Design review of a nanobody against a Bifidobacterium MmyB-like regulator

Target, the ligand binding domain-containing protein or one domain of it: MEFQPMIHPRIHRTHPDIDQQDILEVWRNALVSAPVINSQGSRKVWLTLGFDGQGRLMELASVNDDARLWMVFHAMTPPSRKTLREFLTRGRD

Starting nanobody: QVQLQESGGGLVQAGGSLRLSCAVSGIIVSRSAMYWYRQAPGKQRELVAIIITDRSIEYADSAKGRFTISRDNTKNTVYLQMDNLKPEDTAVYYCNARRYNRDYWGQGTQVTVSS

Computed backbone of the complex, before any changes:
Amino acid sequence: MEFQPMIHPRIHRTHPDIDQQDILEVWRNALVSAPVINSQGSRKVWLTLGFDGQGRLMELASVNDDARLWMVFHAMTPPSRKTLREFLTRGRD
Amino acid sequence: QVQLQESGGGLVQAGGSLRLSCAVSGIIVSRSAMYWYRQAPGKQRELVAIIITDRSIEYADSAKGRFTISRDNTKNTVYLQMDNLKPEDTAVYYCNARRYNRDYWGQGTQVTVSS
């Protein structure tokens, strides 16, 4: 992905072990990205799974205000088991 | 170029075991999501197992308790140990890697389980 997202600053404040560069590595080198089915906000949420530069597997949640303006508002390592099961198998078809 | 090569298939009697290997080049196994799929004739390809890290492993219900996915990162190789094999396990088994929002597939190895 060529365009870098905006990264919500509260991610690092709530997760001091996750820096902006860690999130950018996951974003650039994502294993998979797909929309969340039945997301409940006014905007569609996308989940992304990937490895950061340290080799940690991480999930990101993001929204898009238009085609070029992505905001990552959530990061979690390791990803939840629900995310791993549902997300990785769902997008195969 | 990314290449995945499966091996270890063959003919085995019910109750027997096989170990499949997937040798990978051109992409790093430890930085990829690695999958085993299988496809029986006339059926859709189905998931068997996923390994992303040694702590992030999932199995299809049909494989739980009988199959074990593993990897050797120094050999860039993924394995599927299949125990207590049944005739319904007969299929072509495919190795699949996912990274960069892309899928890479091997050509498959035939597993045939006789009753």

The site had two adjoining parts. The target's F51, L57 and L88 formed a hydrophobic patch under the binder's CDR2, while target residues N29 to S33 offered backbone hydrogen bonds to CDR3. Target arginines R81, R85 and R92 lay nearby. All structures and binding outcomes here are computed estimates, and none has been measured. Numbering is sequential along each chain and follows no antibody scheme. Each variant carried one change to the binder and was compared with the parent, the best design up to that point.

Y100M replaced a CDR3 tyrosine that lay against the target's N29 and made a backbone-to-backbone hydrogen bond with A30. The variant ranked worse, and its placement on the target was uncertain. Methionine can make the same backbone bond, so the loss probably lay in giving up the broad, rigid side chain.

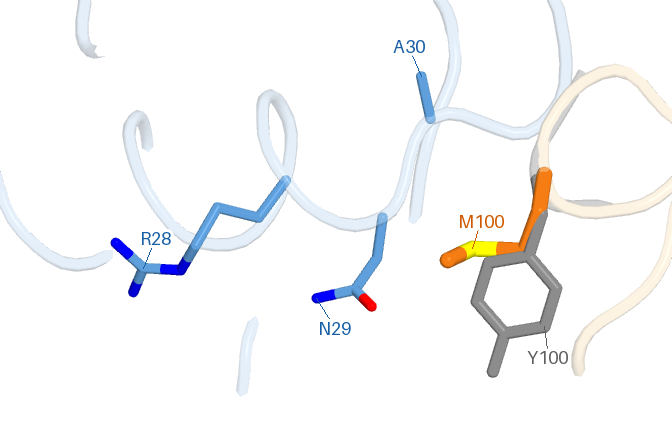
Y100M beside target R28, N29 and A30, with the old side chain gray, the new one orange and target residues blue. Each close-up shows one of several predicted models, with close polar atoms joined by dashes; the description keeps to bonds found in a majority of the models.

N101S shortened the next residue, which hydrogen bonded to the target backbone at A30, L31 and S33 and touched V32. This too ranked worse, with no reliable pose. Serine may have been too short to bridge that stretch.

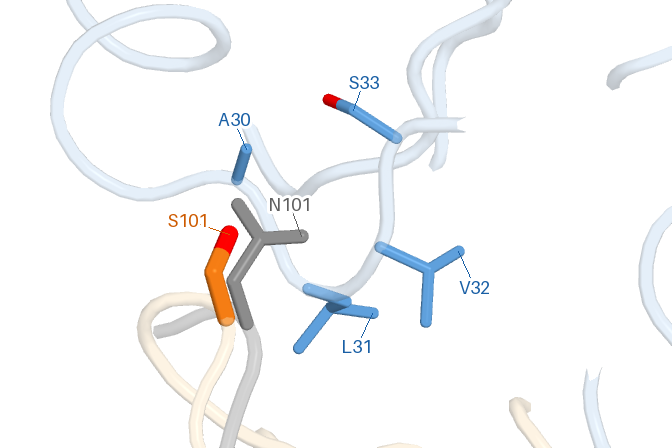
N101S with target A30, L31, V32 and S33.

In CDR2, T53F put an aromatic ring in place of a threonine resting on the target's F51 and L57. It ranked far worse and could not be docked with confidence. Although a ring suits hydrophobic neighbors chemically, there was probably no room for one.

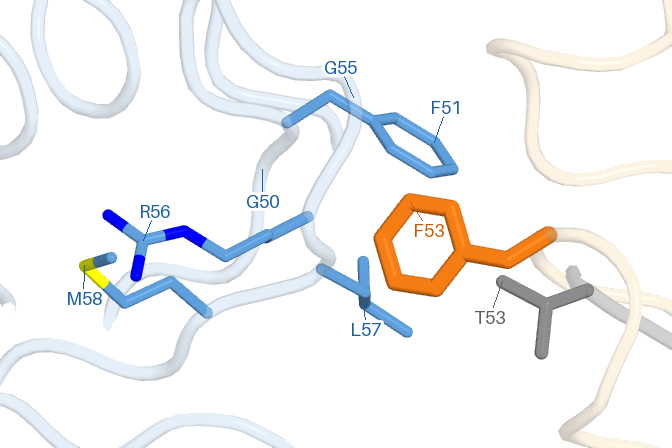
T53F overlaid on the parent's pose, near target F51, G55 and L57.

I52R changed the isoleucine that sat among the target's F51, L57 and L88. The variant ranked far below the parent and had no dependable pose. A long, charged side chain likely fitted this patch poorly, since burying a charge without a partner is costly.

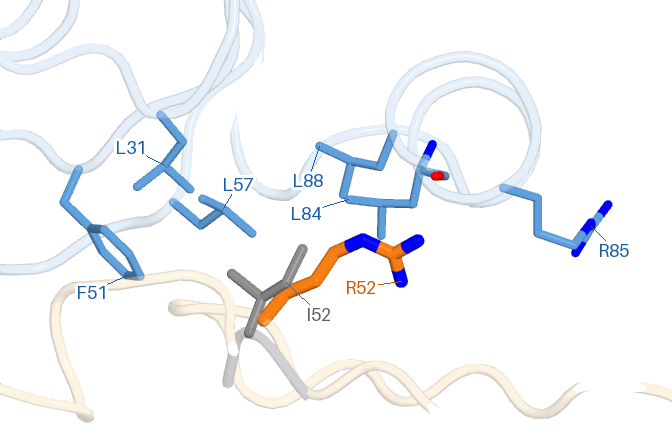
I52R overlaid on the parent's pose, among target F51, L57, R85 and L88.

N96T altered a CDR3 residue with no consistent target contact. The ranking stayed about the same, and the change was not kept. Threonine found no steady partner either. Elsewhere, the binder's R31 gained a hydrogen bond to the backbone of target D52 while its R98 lost packing on target L31, shifts that may have offset each other.

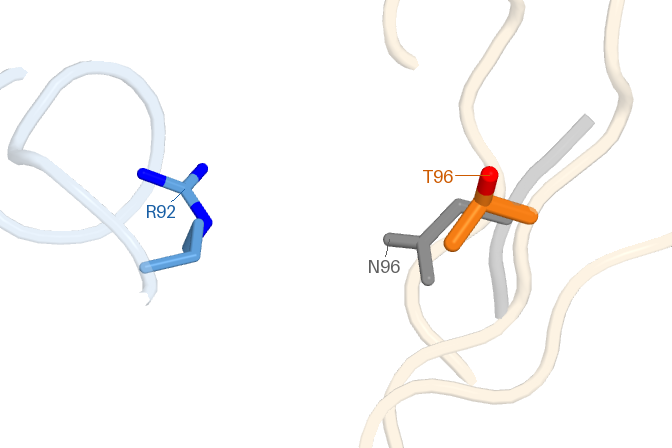
N96T near target R92.

I50H replaced a CDR2 isoleucine that only grazed the target's T89. It ranked far worse, and no convincing complex emerged. So light a contact hardly explains this; the isoleucine may have helped to hold CDR2 in shape.

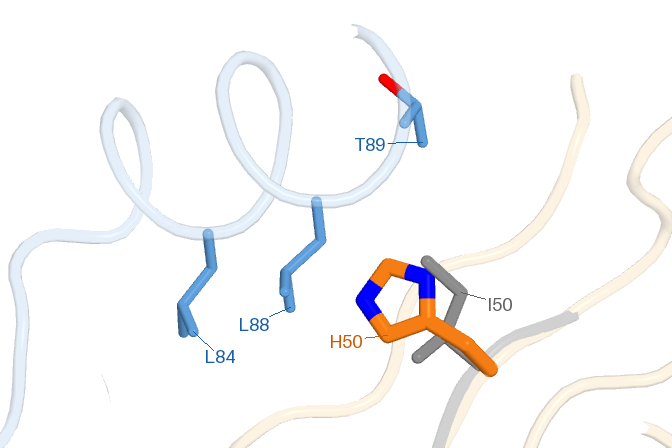
I50H overlaid on the parent's pose, near target L84, L88 and T89.

I52M exchanged the isoleucine against target F51, L57 and L88 for another hydrophobic residue. The result ranked far worse, again without a trustworthy pose. Taken with I52R, this suggested that the position needed isoleucine's compact, branched shape as well as its nonpolar character.

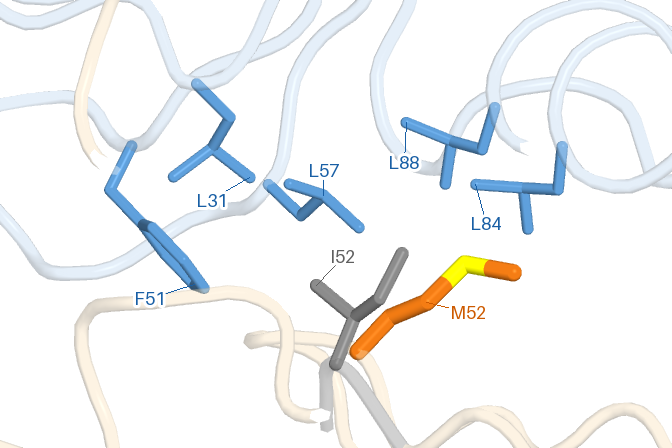
I52M overlaid on the parent's pose, among target F51, L57 and L88.

R99M removed the charge from a CDR3 arginine that leaned on the target's L31. The variant ranked worse and its pose was unresolved. Methionine should be able to pack against leucine, so the arginine probably contributed something beyond that contact.

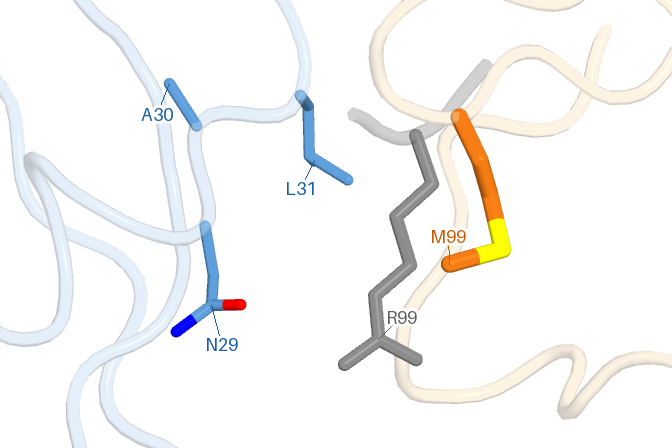
R99M with target N29, A30 and L31.

Y100G removed the side chain from the residue that covered target N29 and paired with the A30 backbone. It ranked far worse, a larger drop than with methionine, and gave no clear pose. Glycine offers almost no packing surface and may also have loosened the loop.

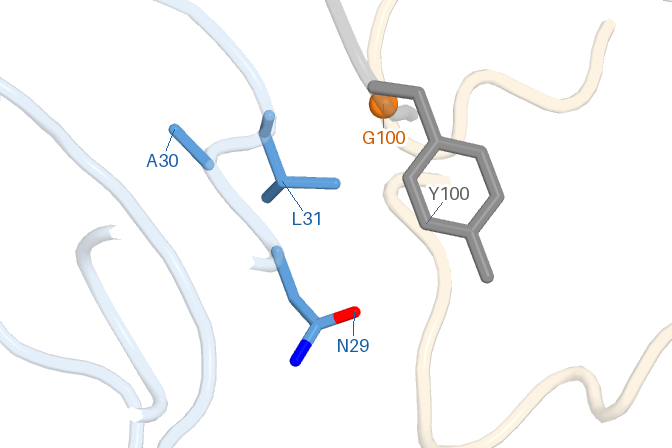
Y100G with target N29, A30 and L31.

N101R put a long, charged side chain where asparagine had engaged the target from A30 to S33. This variant ranked better and became the parent. The arginine kept the backbone pairing with A30, packed against that residue, and hydrogen bonded to S33 and the backbone of W27. Its reach to W27 may explain the gain, and would fit the poorer result with the short serine. The improvement came even though the binder's R98 lost its contacts with target L31 and V32.

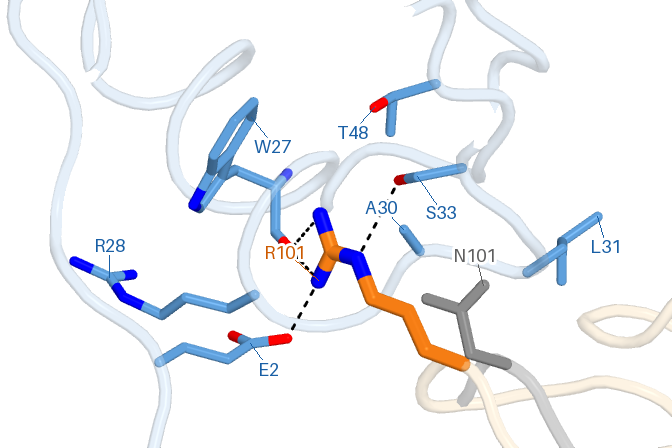
N101R with target W27, A30, L31 and S33.

T53K lengthened the CDR2 threonine, which in this parent packed only on the target's F51. It ranked far worse, with no settled position on the target. Lysine added both bulk and charge at what appeared to be a tight, nonpolar spot.

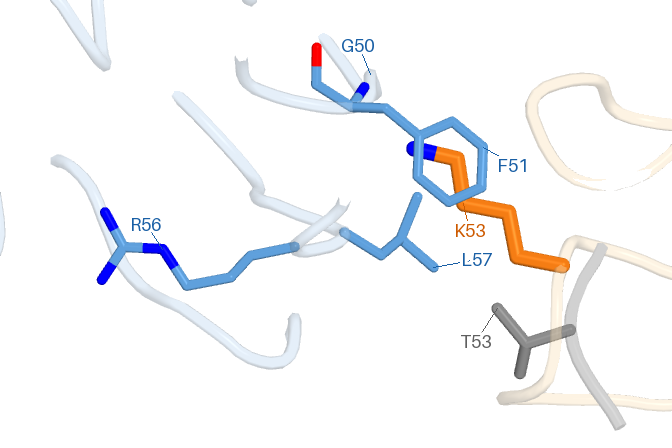
T53K overlaid on the parent's pose, near target F51, R56 and L57.

T53M placed a flexible, uncharged side chain at the same contact with target F51. It also ranked far worse and lacked a credible pose. Aromatic, charged and hydrophobic replacements had now all fared alike, pointing to size or the loss of threonine's branched shape as the shared problem.

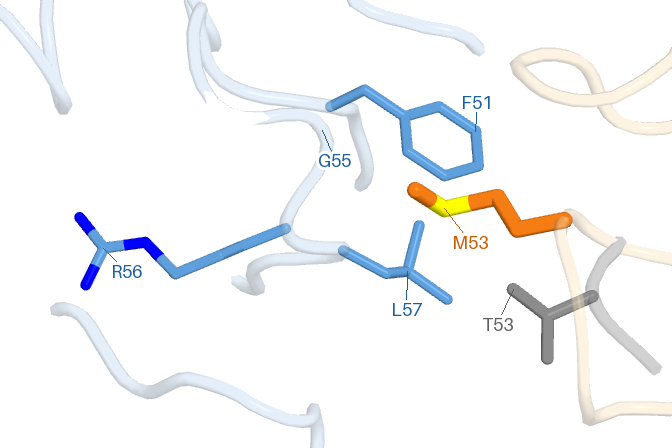
T53M overlaid on the parent's pose, near target F51, G55 and L57.

I50P changed an isoleucine that by now packed on the target's L88. The variant ranked far worse. Proline kept that contact, and the binder's framework L47 gained one with target T89, so the contacts did not explain the drop. Proline lacks a backbone NH and may have disturbed the strand leading into CDR2, consistent with the structural role suspected from I50H.

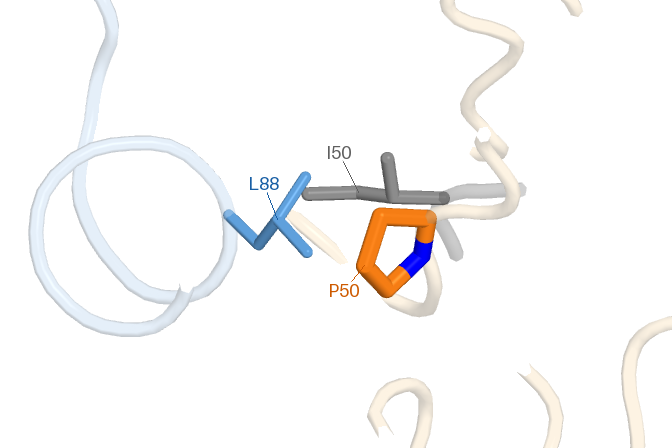
I50P beside target L88.

R99V put a short, branched residue in place of the arginine against target L31. It ranked far below the parent and could not be placed reliably. As with methionine, a hydrophobic side chain was no substitute, despite the leucine partner.

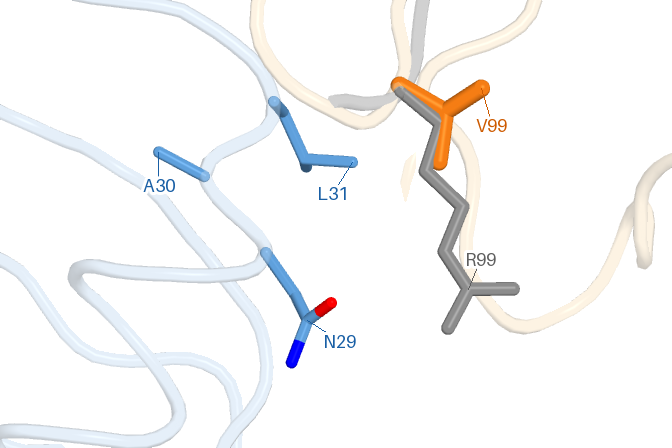
R99V with target N29, A30 and L31.

S56A removed the hydroxyl from a CDR2 serine that brushed the target's L57 and L84. It ranked better and was carried forward along with N101R. The alanine made no steady contact itself, but the binder's A33 now packed on target L31, and R98 recovered its packing and backbone hydrogen bond there as R99 eased away. Removing a polar group beside two leucines may have let the binder settle differently, though the link was indirect.

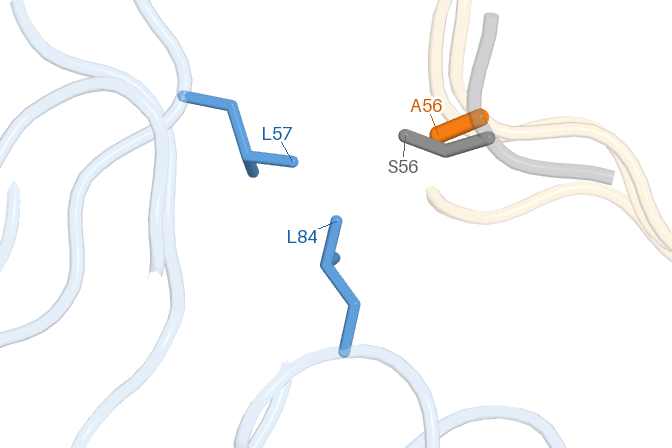
S56A near target L57 and L84.

Y100H substituted a smaller ring for the tyrosine that still lay on target N29 and bonded to the A30 backbone. The variant ranked far worse. Histidine kept both contacts and added a hydrogen bond to N29. Across the interface, the binder's I52 lost target L88, while its L47 and A56 picked up L88 and L84 respectively. The local contacts did not account for the result, but all three replacements suggested that the full tyrosine side chain mattered, perhaps in positioning the binder.

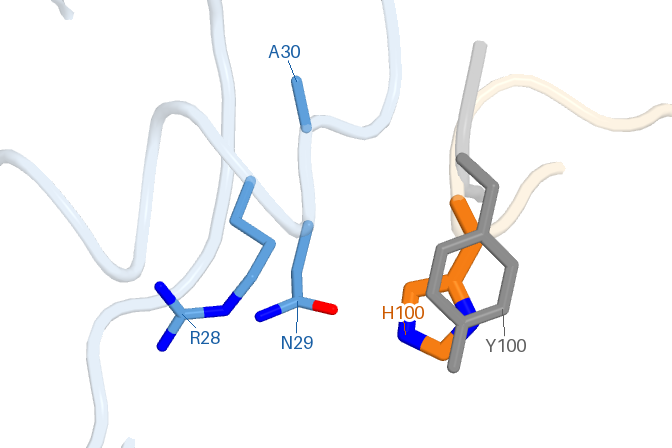
Y100H with target R28, N29 and A30.

R99Q made the arginine neutral but left it polar, at a point when it only skimmed the target's N29, A30 and L31. The ranking was far worse. Glutamine retained just a faint contact with L31. The binder's I52 again lost target L88, although L47 gained it and E58 gained packing on target L84 and a salt bridge to R81. Every replacement at 99 had removed the arginine's charged tip, which may have supported the loop in a way its sparse contacts did not reveal.

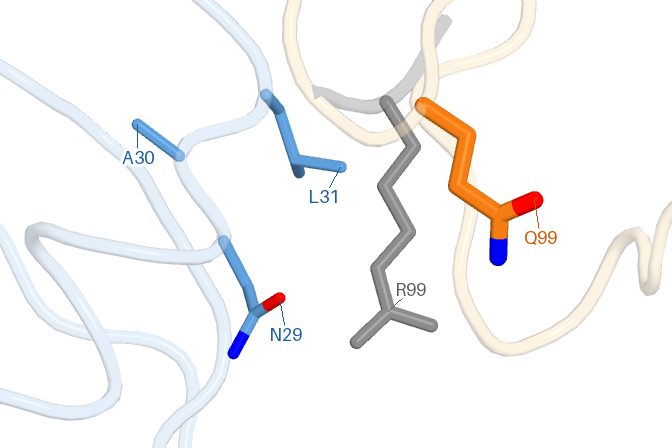
R99Q with target N29, A30 and L31.

N96S shortened the CDR3 asparagine, which still had no regular partner on the target. This variant ranked better and became the new parent. Serine hydrogen bonded to the target's R92, the binder's A33 and I52 gained packing on target F87, and its A56 met target L84. A small hydroxyl side chain may have let R92 approach. Threonine had made no such bond, possibly because of its extra methyl, but it was tried in a different parent.

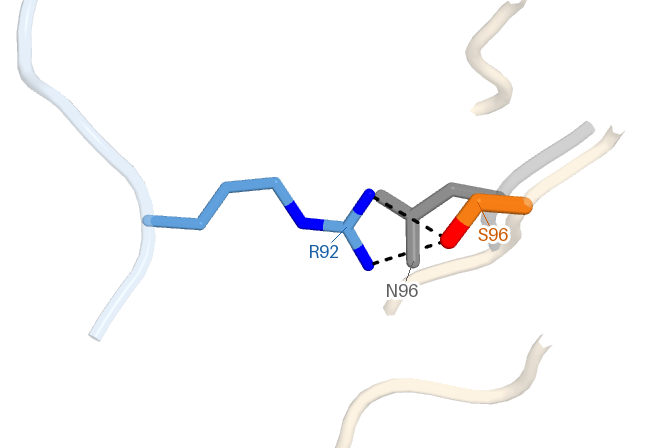
N96S near target R92.

I57L changed a CDR2 isoleucine that had no lasting target contact. It ranked level with the parent and was not adopted. Leucine just reached the target's L88, while the binder's E58 lost its packing there. A similar side chain at the interface edge apparently mattered little.

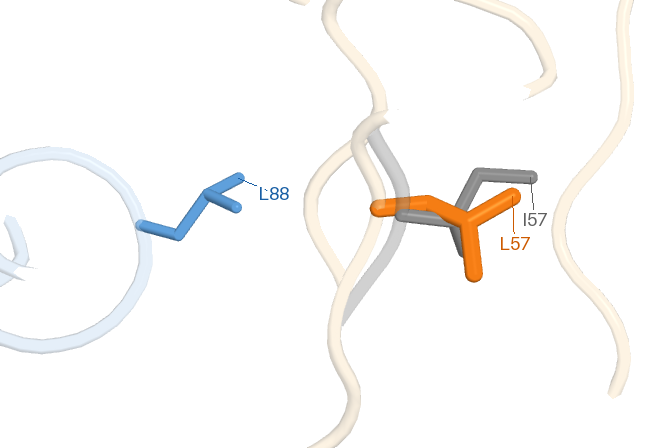
I57L near target L88.

The best design combined N101R, S56A and N96S. It ranked far better than the starting nanobody, although confidence in its predicted interface was only moderate.

Final nanobody: QVQLQESGGGLVQAGGSLRLSCAVSGIIVSRSAMYWYRQAPGKQRELVAIIITDRAIEYADSAKGRFTISRDNTKNTVYLQMDNLKPEDTAVYYCSARRYRRDYWGQGTQVTVSS

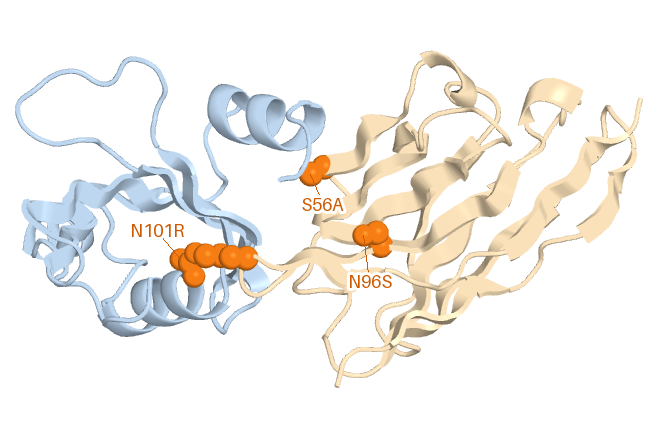
The final complex, with the target pale blue, the binder pale orange and the side chains that differ from the start as orange spheres.

On the target's hydrophobic patch of F51, L57, L84, F87 and L88, the predictions favored compact binder side chains: isoleucine at 50 and 52, threonine at 53 and alanine at 56. Along the target's W27 to S33, they favored CDR3 backbone pairing with A30, tyrosine at 100, arginine at 99 and a long hydrogen bond donor, arginine, at 101. The target's arginines were met by polar and acidic groups, with R92 bonded to the binder's S96 and D103 and R85 paired with its E58, though neither acidic residue was varied. The changes to avoid, by these predictions, were larger side chains at binder position 53, long flexible ones at 52, histidine or proline at 50, serine at 101, and the loss of R99 or Y100, even where a replacement appeared to add contacts.